The target is a bacterial peptidase S33 tripeptidyl aminopeptidase-like C-terminal domain-containing protein: MVRRLLSQGCLTQGFDAPAHGQTAGTQTNGFEIAQAIATVVNVVAPIDCAIAHSLGAASMTLALSEGITCRKVVFLAAVCWLSNSLTKFAKLNRLSPEIEVKLRFLMEEKFGKEVWERVSVDRRVANLHIPALLFHDTGDREVDFEESRAIAQAWHGAQLVATSGLGHKRILRNERVIQQAVDFINF

The starting design is a 66-residue minibinder: MIFSFSFQFFLMLVYMLYGELEIGIKKIVSLFSKEDKKNFMKAVEKQKEEEGPSEEVRKALKELKK

Computed backbone of the complex, before any changes:
Amino acid sequence: MVRRLLSQGCLTQGFDAPAHGQTAGTQTNGFEIAQAIATVVNVVAPIDCAIAHSLGAASMTLALSEGITCRKVVFLAAVCWLSNSLTKFAKLNRLSPEIEVKLRFLMEEKFGKEVWERVSVDRRVANLHIPALLFHDTGDREVDFEESRAIAQAWHGAQLVATSGLGHKRILRNERVIQQAVDFINF
Amino acid sequence: MIFSFSFQFFLMLVYMLYGELEIGIKKIVSLFSKEDKKNFMKAVEKQKEEEGPSEEVRKALKELKK
């Protein structure tokens, strides 16, 4: 169930090469970077690579921790802590503090108080050895740069690339980020 | 298609709590005050103008309901 939800409907920000399957991923909001990568690596594209953005990184991490394997992983502006995401959601939509409290209660009632720790990306990647390249913009206002720093510290051998001036979304369109991701996947 | 972080989090939360989106969205939004609903719908409308949900995402979410 969890694996199907992650692959079929967990709002992941990865991409899929929809026609061929040479590059593993999910159909997601990463359309522009997915097209650029598919165009460049289609002939020598690695099978079973995962690329995820934002909340999609948390979803992909759950899949990896349950035994789904891939050759390489690229995360862009990754969410590490869903508890922080809930707080940001309430603030970005100008919702009253009561809504955040209610939503937090519902999550804890259904999944237990330990849910926030259990889905923490930094804790889930601690046993992974899959090669990983992480990108995060230092000026990201939706997901703090610290979230990728925590993931990189926990994921053995992961490389973190900091960007500036791109924010949460334009990191997906940056030519240098795309080229580094392509080079990493093909190497 | 790229959804905003805020909208993606909302859909994820609805799905985690209720296992589907159509009725689950209604259940979550029913917790909001009138002012919270107004603020949320204003933010959603702004995000929809910039991105719009993809039909493939909508279809995939409906299939998870089955």
């Amino acid at each position: 169930m969890v694996r199907r939800l992650l692959s079929q409907g967990c709002l992941t920000q990865g991409f899929d090469a929809p026609a061929h399957g040479q590059t593993a991923g999910t159909q997601t909001n990463g359309f522009e970077i997915a097209q650029a990568i598919a165009t460049v690596v289609n002939v020598v594209a690695p099978i079973d690579c995962a690329i995820a953005h934002s909340l999609g990184a948390a979803s992909m991490t759950l899949a990896l921790s349950e035994g789904i394997t891939c050759r390489k992983v690229v995360f862009l502006a990754a969410v590490c802590w869903l508890s922080n995401s809930l707080t940001k959601f309430a603030k970005l939509n100008r919702l009253s503090p009561e809504i955040e409290v209610k939503l937090r209660f519902l999550m804890e009632e259904k999944f237990g108080k330990e849910v926030w720790e259990r889905v923490s990306v930094d804790r889930r990647v601690a046993n992974l050895h899959i090669p990983a390249l992480l990108f995060h913009d230092t000026g990201d206002r939706e997901v703090d740069f610290e979230e990728s720093r925590a993931i990189a510290q926990a994921w053995h051998g992961a490389q973190l690339v900091a960007t500036s001036g791109l924010g949460h979304k334009r990191i997906l369109r940056n030519e240098r980020v795309i080229q580094q991701a392509v080079d990493f996947i093909n190497f | 298609m790229i959804f905003s972080f805020s909208f993606q989090f909302f859909l994820m939360l609805v799905y985690m709590l209720y296992g589907e989106l159509e009725i689950g969205i209604k259940k979550i939004v029913s917790l909001f005050s009138k002012e919270d609903k107004k603020n949320f719908m204003k933010a959603v409308e702004k995000q929809k103008e910039e991105e719009g949900p993809s039909e493939e995402v909508r279809k995939a979410l409906k299939e998870l309901k089955k």

The site is largely helical. The binder's first helix lies across a greasy surface formed by target L55, L82, L86, F89, L103 and M107, while its third helix meets target N93 and the loop from R94 to S96. All structures and binding effects here are computed, and none has been checked by experiment. Each mutant is compared with the parent, the best design so far.

Q: What does F32I+A60N do?

A: It brings a large predicted loss. Binder F32, in a loop, rests on target L95 and I99, whereas the smaller isoleucine reaches only I99, and the binder docks differently. Position 60 has no lasting target contact either way. Thinner hydrophobic cover may matter, but the changes are not separated.

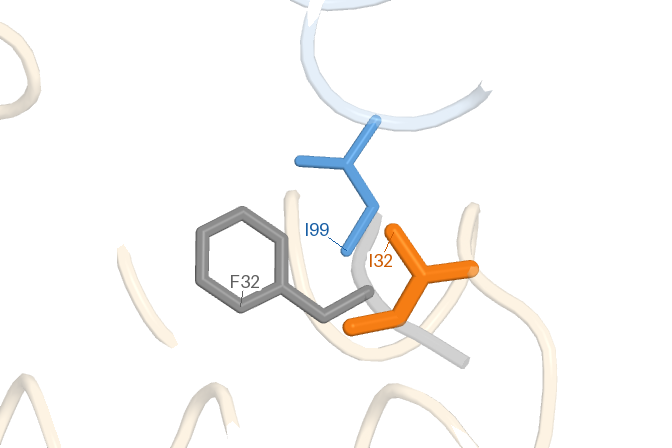
F32I near target I99, with the old binder laid onto the new pose, the old side chain gray, the new one orange and the target blue. Throughout, dashed lines are the polar contacts of just the one model drawn; a bond that most other predictions lack is treated as absent in the text.

Q: How does Q8Y+F40Y fare?

A: It scores far below the parent. Both residues at binder position 8 only graze target L55, and Y40 lies against target F89 and N93 as F40 does. The pose shifts and binder F5 leaves target K88, but the contacts offer no clear cause.

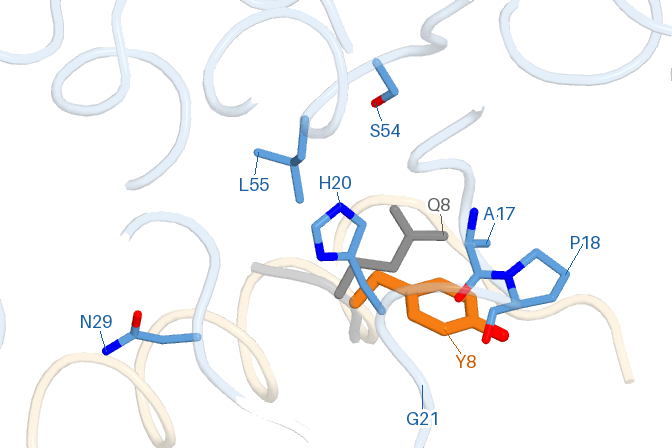
Q8Y with target residues including H20, S54 and L55.

Q: What about M41A alone?

A: It is computed to be unfavorable. Neither side chain at this third-helix position holds a target contact. The pose moves and binder M12 picks up target L55, which does not explain the loss.

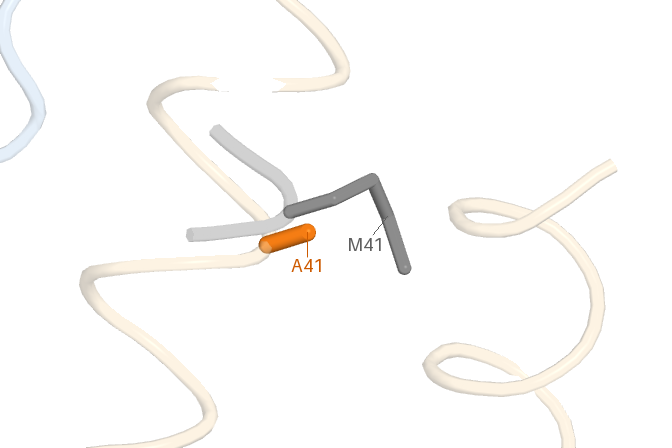
M41A, with no target residue close enough to draw.

Q: What happens with L31K?

A: It is expected to hurt. Binder L31, in the second helix, brushes target I99, K102, L103 and L106. Lysine settles against L106 in a shifted pose, and its charge may suit this greasy edge, with K102 nearby, poorly.

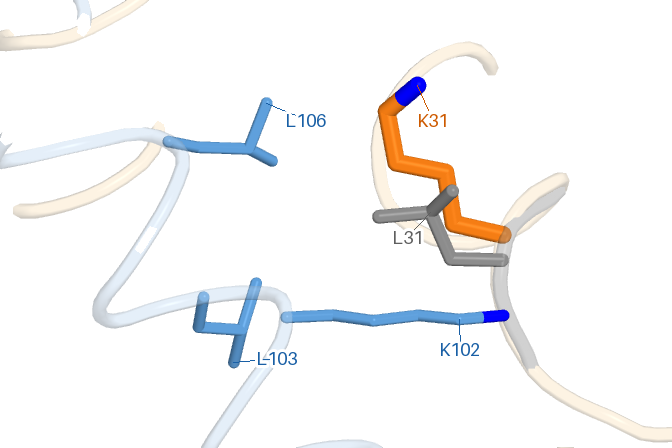
L31K with target K102, L103 and L106.

Q: And F9M+M41A?

A: This is a predicted gain, and the mutant becomes the parent. Binder M9 keeps the phenylalanine's contacts with target L55, S85, L86 and F89 and adds L82. As the pose shifts, binder Q8 hydrogen-bonds to the backbone of target L55, while A41 stays off the target. Since M41A alone scores below the same parent, F9M is the likely source, perhaps because a flexible chain fits this hollow better than a rigid ring.

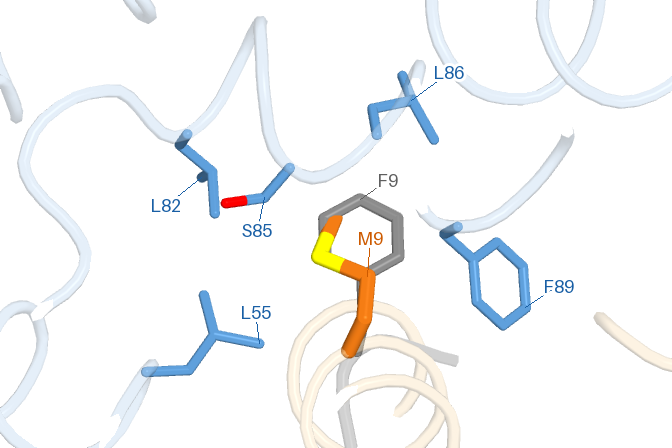
F9M with target L55, L82, S85, L86 and F89.

Q: What does F40Y do by itself?

A: It is computed to be strongly unfavorable. The binder's ring still meets target F89 and N93, though the pose shifts. Tyrosine adds only a hydroxyl, so a polar group may be hard to accommodate here.

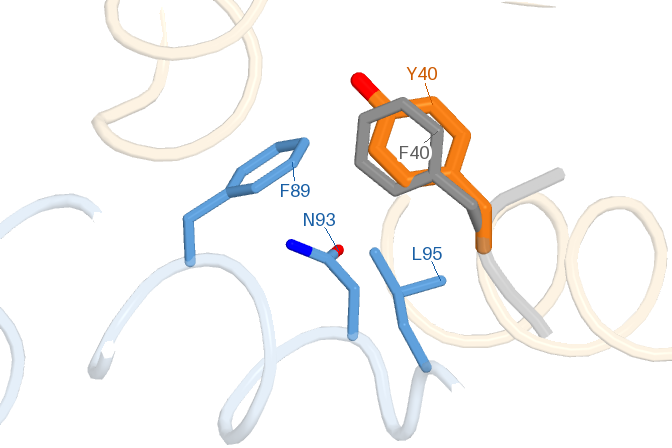
F40Y with target F89, N93 and L95.

Q: Where does F3E+F5H land?

A: It scores below the parent. Binder E3 trades contact with target F15 for K169, L172 and a salt bridge to R173. Binder H5 hydrogen-bonds to target S85 and E142, but gives up the phenylalanine's packing against L55 and L92. Binder I2 also leaves target L172, and binder E51 loses its salt bridge to target K169. The new polar bonds apparently do not repay these losses.

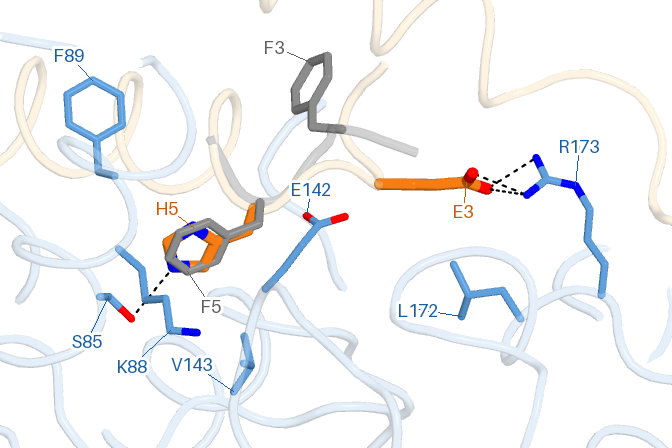
F3E+F5H with target residues including S85, E142, L172 and R173.

Q: What comes of Y15F+F40V?

A: A large predicted loss. Binder position 15 has no stable target contact before or after. V40 loses target F89 and only skims N93 and L95, while binder D36 slips off target I99. Valine is probably too short, although it is not tested alone.

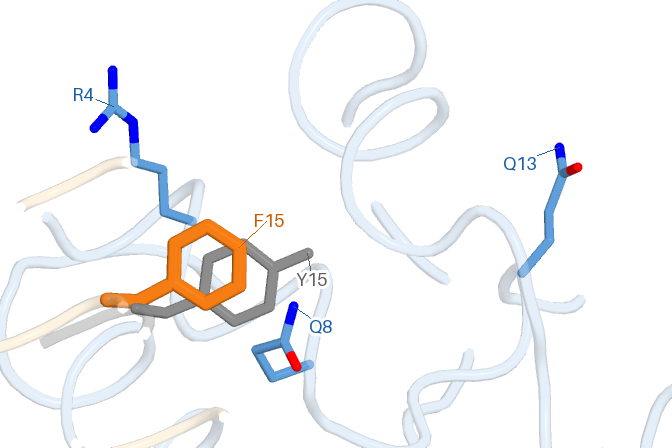
Y15F with target R4, Q8 and Q13.

Q: How about F7L+D36E?

A: The pair is expected to hurt considerably. Binder position 7 holds no target contact in either form. E36 keeps the aspartate's hydrogen bonds to target S96 but loses I99, and binder N39 loses its bond to the backbone of target R94. The longer acid may upset the fit along this loop.

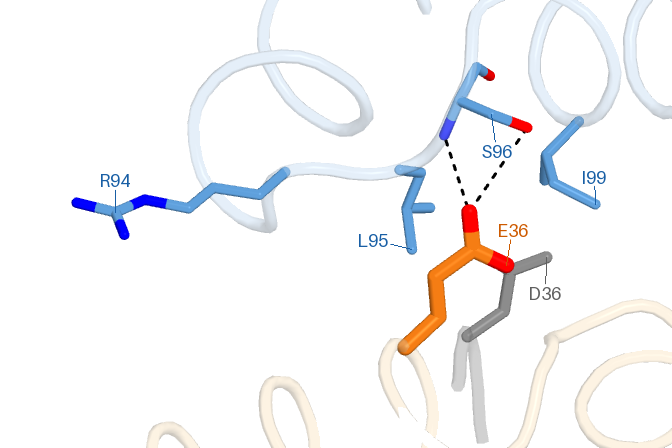
D36E with target R94, L95, S96 and I99.

Q: What is the effect of F3L+F32W?

A: The mutant scores well below the parent. Binder position 3 gives up target F15 and is left grazing T28. Binder W32 spreads from target I99 onto F89 and L95, so broader contact there is not enough, and either change could be responsible.

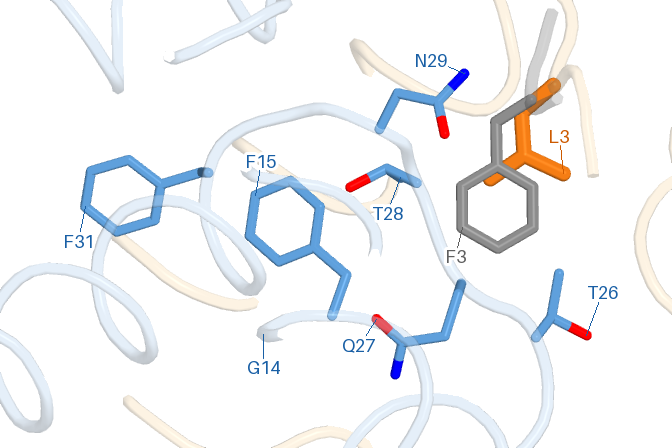
F3L with target residues including F15 and T28.

Q: What does M9F+L13Y do?

A: It is computed to be highly unfavorable. Restoring binder F9 drops target L82, and binder Q8 lets go of target L55 as the pose shifts. Binder Y13 keeps target L103 and M107 and hydrogen-bonds to the L103 backbone, but loses F89. Both changes give up hydrophobic contacts, which may outweigh the new bond.

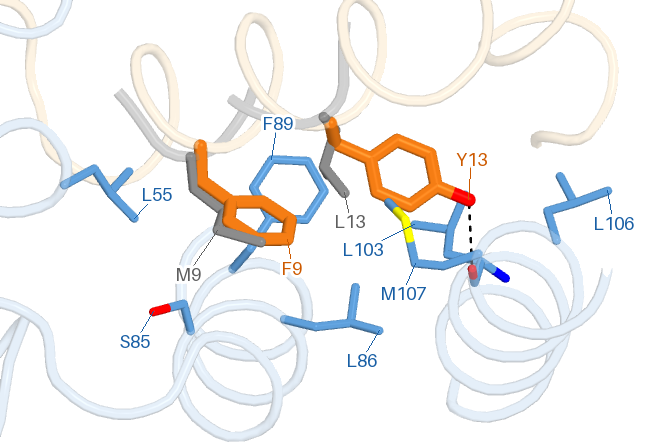
M9F+L13Y with target residues including L55, F89, L103 and M107.

Q: And M1Y+L13M?

A: The predicted loss is large. Binder Y1 just reaches target D16, where methionine has no regular partner. Binder M13 keeps target L103 and M107 but, like tyrosine, misses F89. Leucine's branched shape may span this patch best, though neither replacement is tested alone.

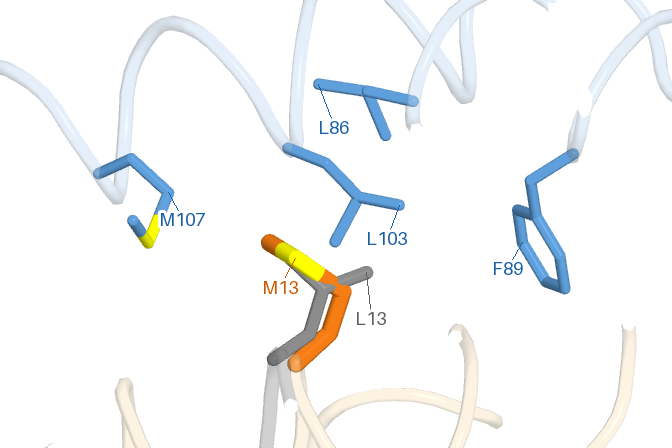
L13M with target L86, F89, L103 and M107.

Q: What happens with F32Q+D36I?

A: It scores far below the parent, and the model cannot place the binder reliably, so its contacts are unknown. Chemically, glutamine puts a polar group where binder F32 covers target I99, and isoleucine cannot make binder D36's side-chain hydrogen bonds to target S96.

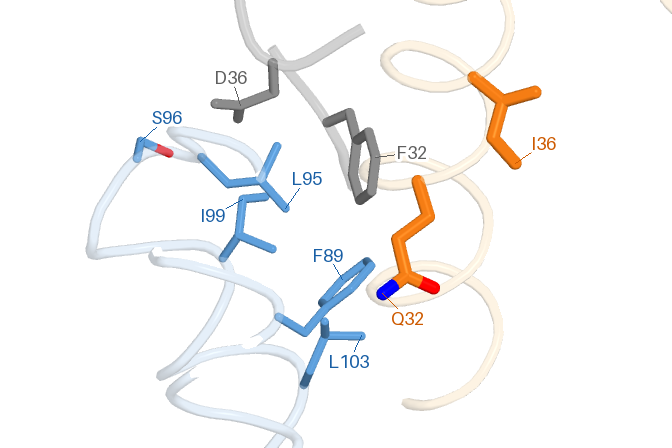
F32Q+D36I laid onto the earlier design's pose, with target residues including L95, S96 and I99.

Q: How does F40H fare?

A: It is expected to hurt badly. Binder H40 keeps no lasting hold on target F89 or N93. The pose shifts, and binder D36 and N39 lose their contacts with target L95 and R94, respectively. Together with tyrosine and valine, this suggests that the position needs both bulk and a nonpolar ring.

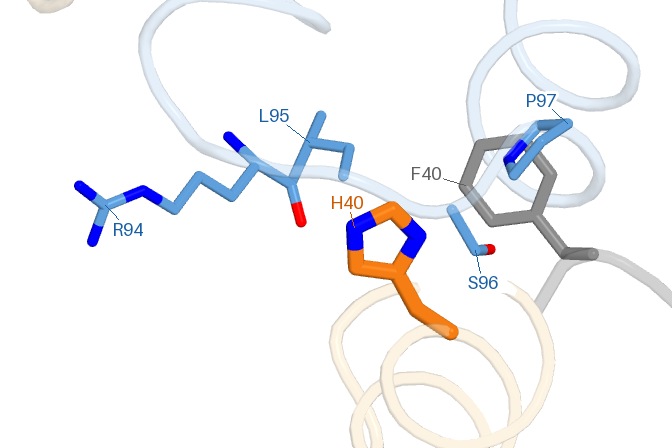
F40H with target R94, L95, S96 and P97, the old binder laid onto the new pose.

Q: What about P53D?

A: It is computed to be favorable and is carried into the parent. Neither proline nor aspartate at this binder loop position keeps a target contact, so the contacts do not explain the gain. Altered loop flexibility or added negative charge might contribute.

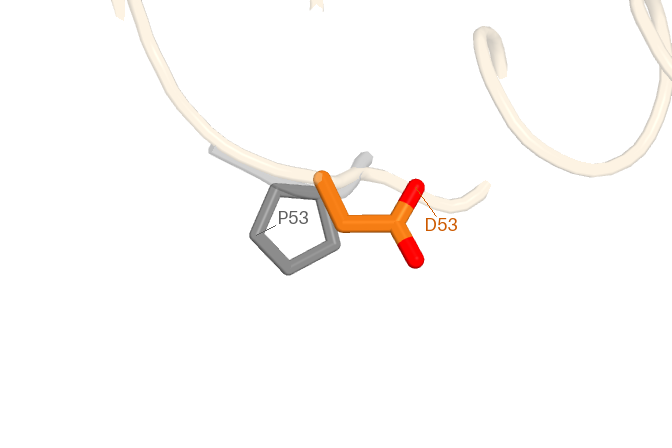
P53D, with no target residue close enough to draw.

Q: What does I2T+S6Y do?

A: It scores below the parent. Binder T2 abandons the isoleucine's contacts with target K169 and L172 and merely brushes Q13. Binder Y6 lies against target F89 and N93 but loses serine's hydrogen bond to N93. Binder M12 and L13 also lose target L55 and L103, respectively, perhaps because the bulky ring nudges the helix.

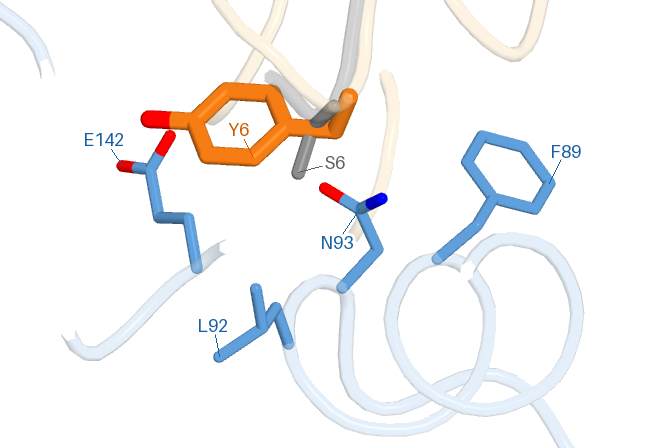
S6Y with target F89, L92, N93 and E142.

The best design carries F9M+M41A+P53D and scores far above the start, with a confidently predicted interface: MIFSFSFQMFLMLVYMLYGELEIGIKKIVSLFSKEDKKNFAKAVEKQKEEEGDSEEVRKALKELKK

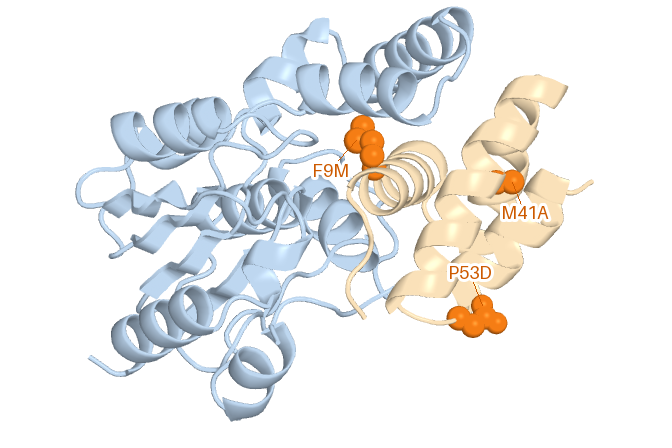
The final complex, with the target pale blue, the binder pale orange and the side chains that differ from the start as orange spheres.

For this target, the predictions favor a hydrophobic face on the binder's first helix. F5 covers target L55 and L92, flexible M9 reaches from L82 to F89, and L13 spans F89, L103 and M107, with F10, M12, M16 and L17 extending the surface. Elsewhere on the binder, they favor I2 against target L172, leucine at 31, phenylalanine at 32 beside target I99 and, most clearly, phenylalanine at 40 against target F89 and N93.

Polar side chains complete the modeled interface. Binder S6 bonds to target N93, Q8 to target H53 and the L55 backbone, the short acid D36 to target S96, and N39 to the target R94 backbone. Binder E50 and E51 pair with target K169, and E51 also with R173. Aspartate is favored at binder position 53 despite having no steady contact.

The predictions argue against shrinking binder F40 or making it more polar, and against lysine at 31. Less certainly, because those changes come in pairs, they discourage replacing L13, F32 or D36, or trading hydrophobic packing for new hydrogen bonds.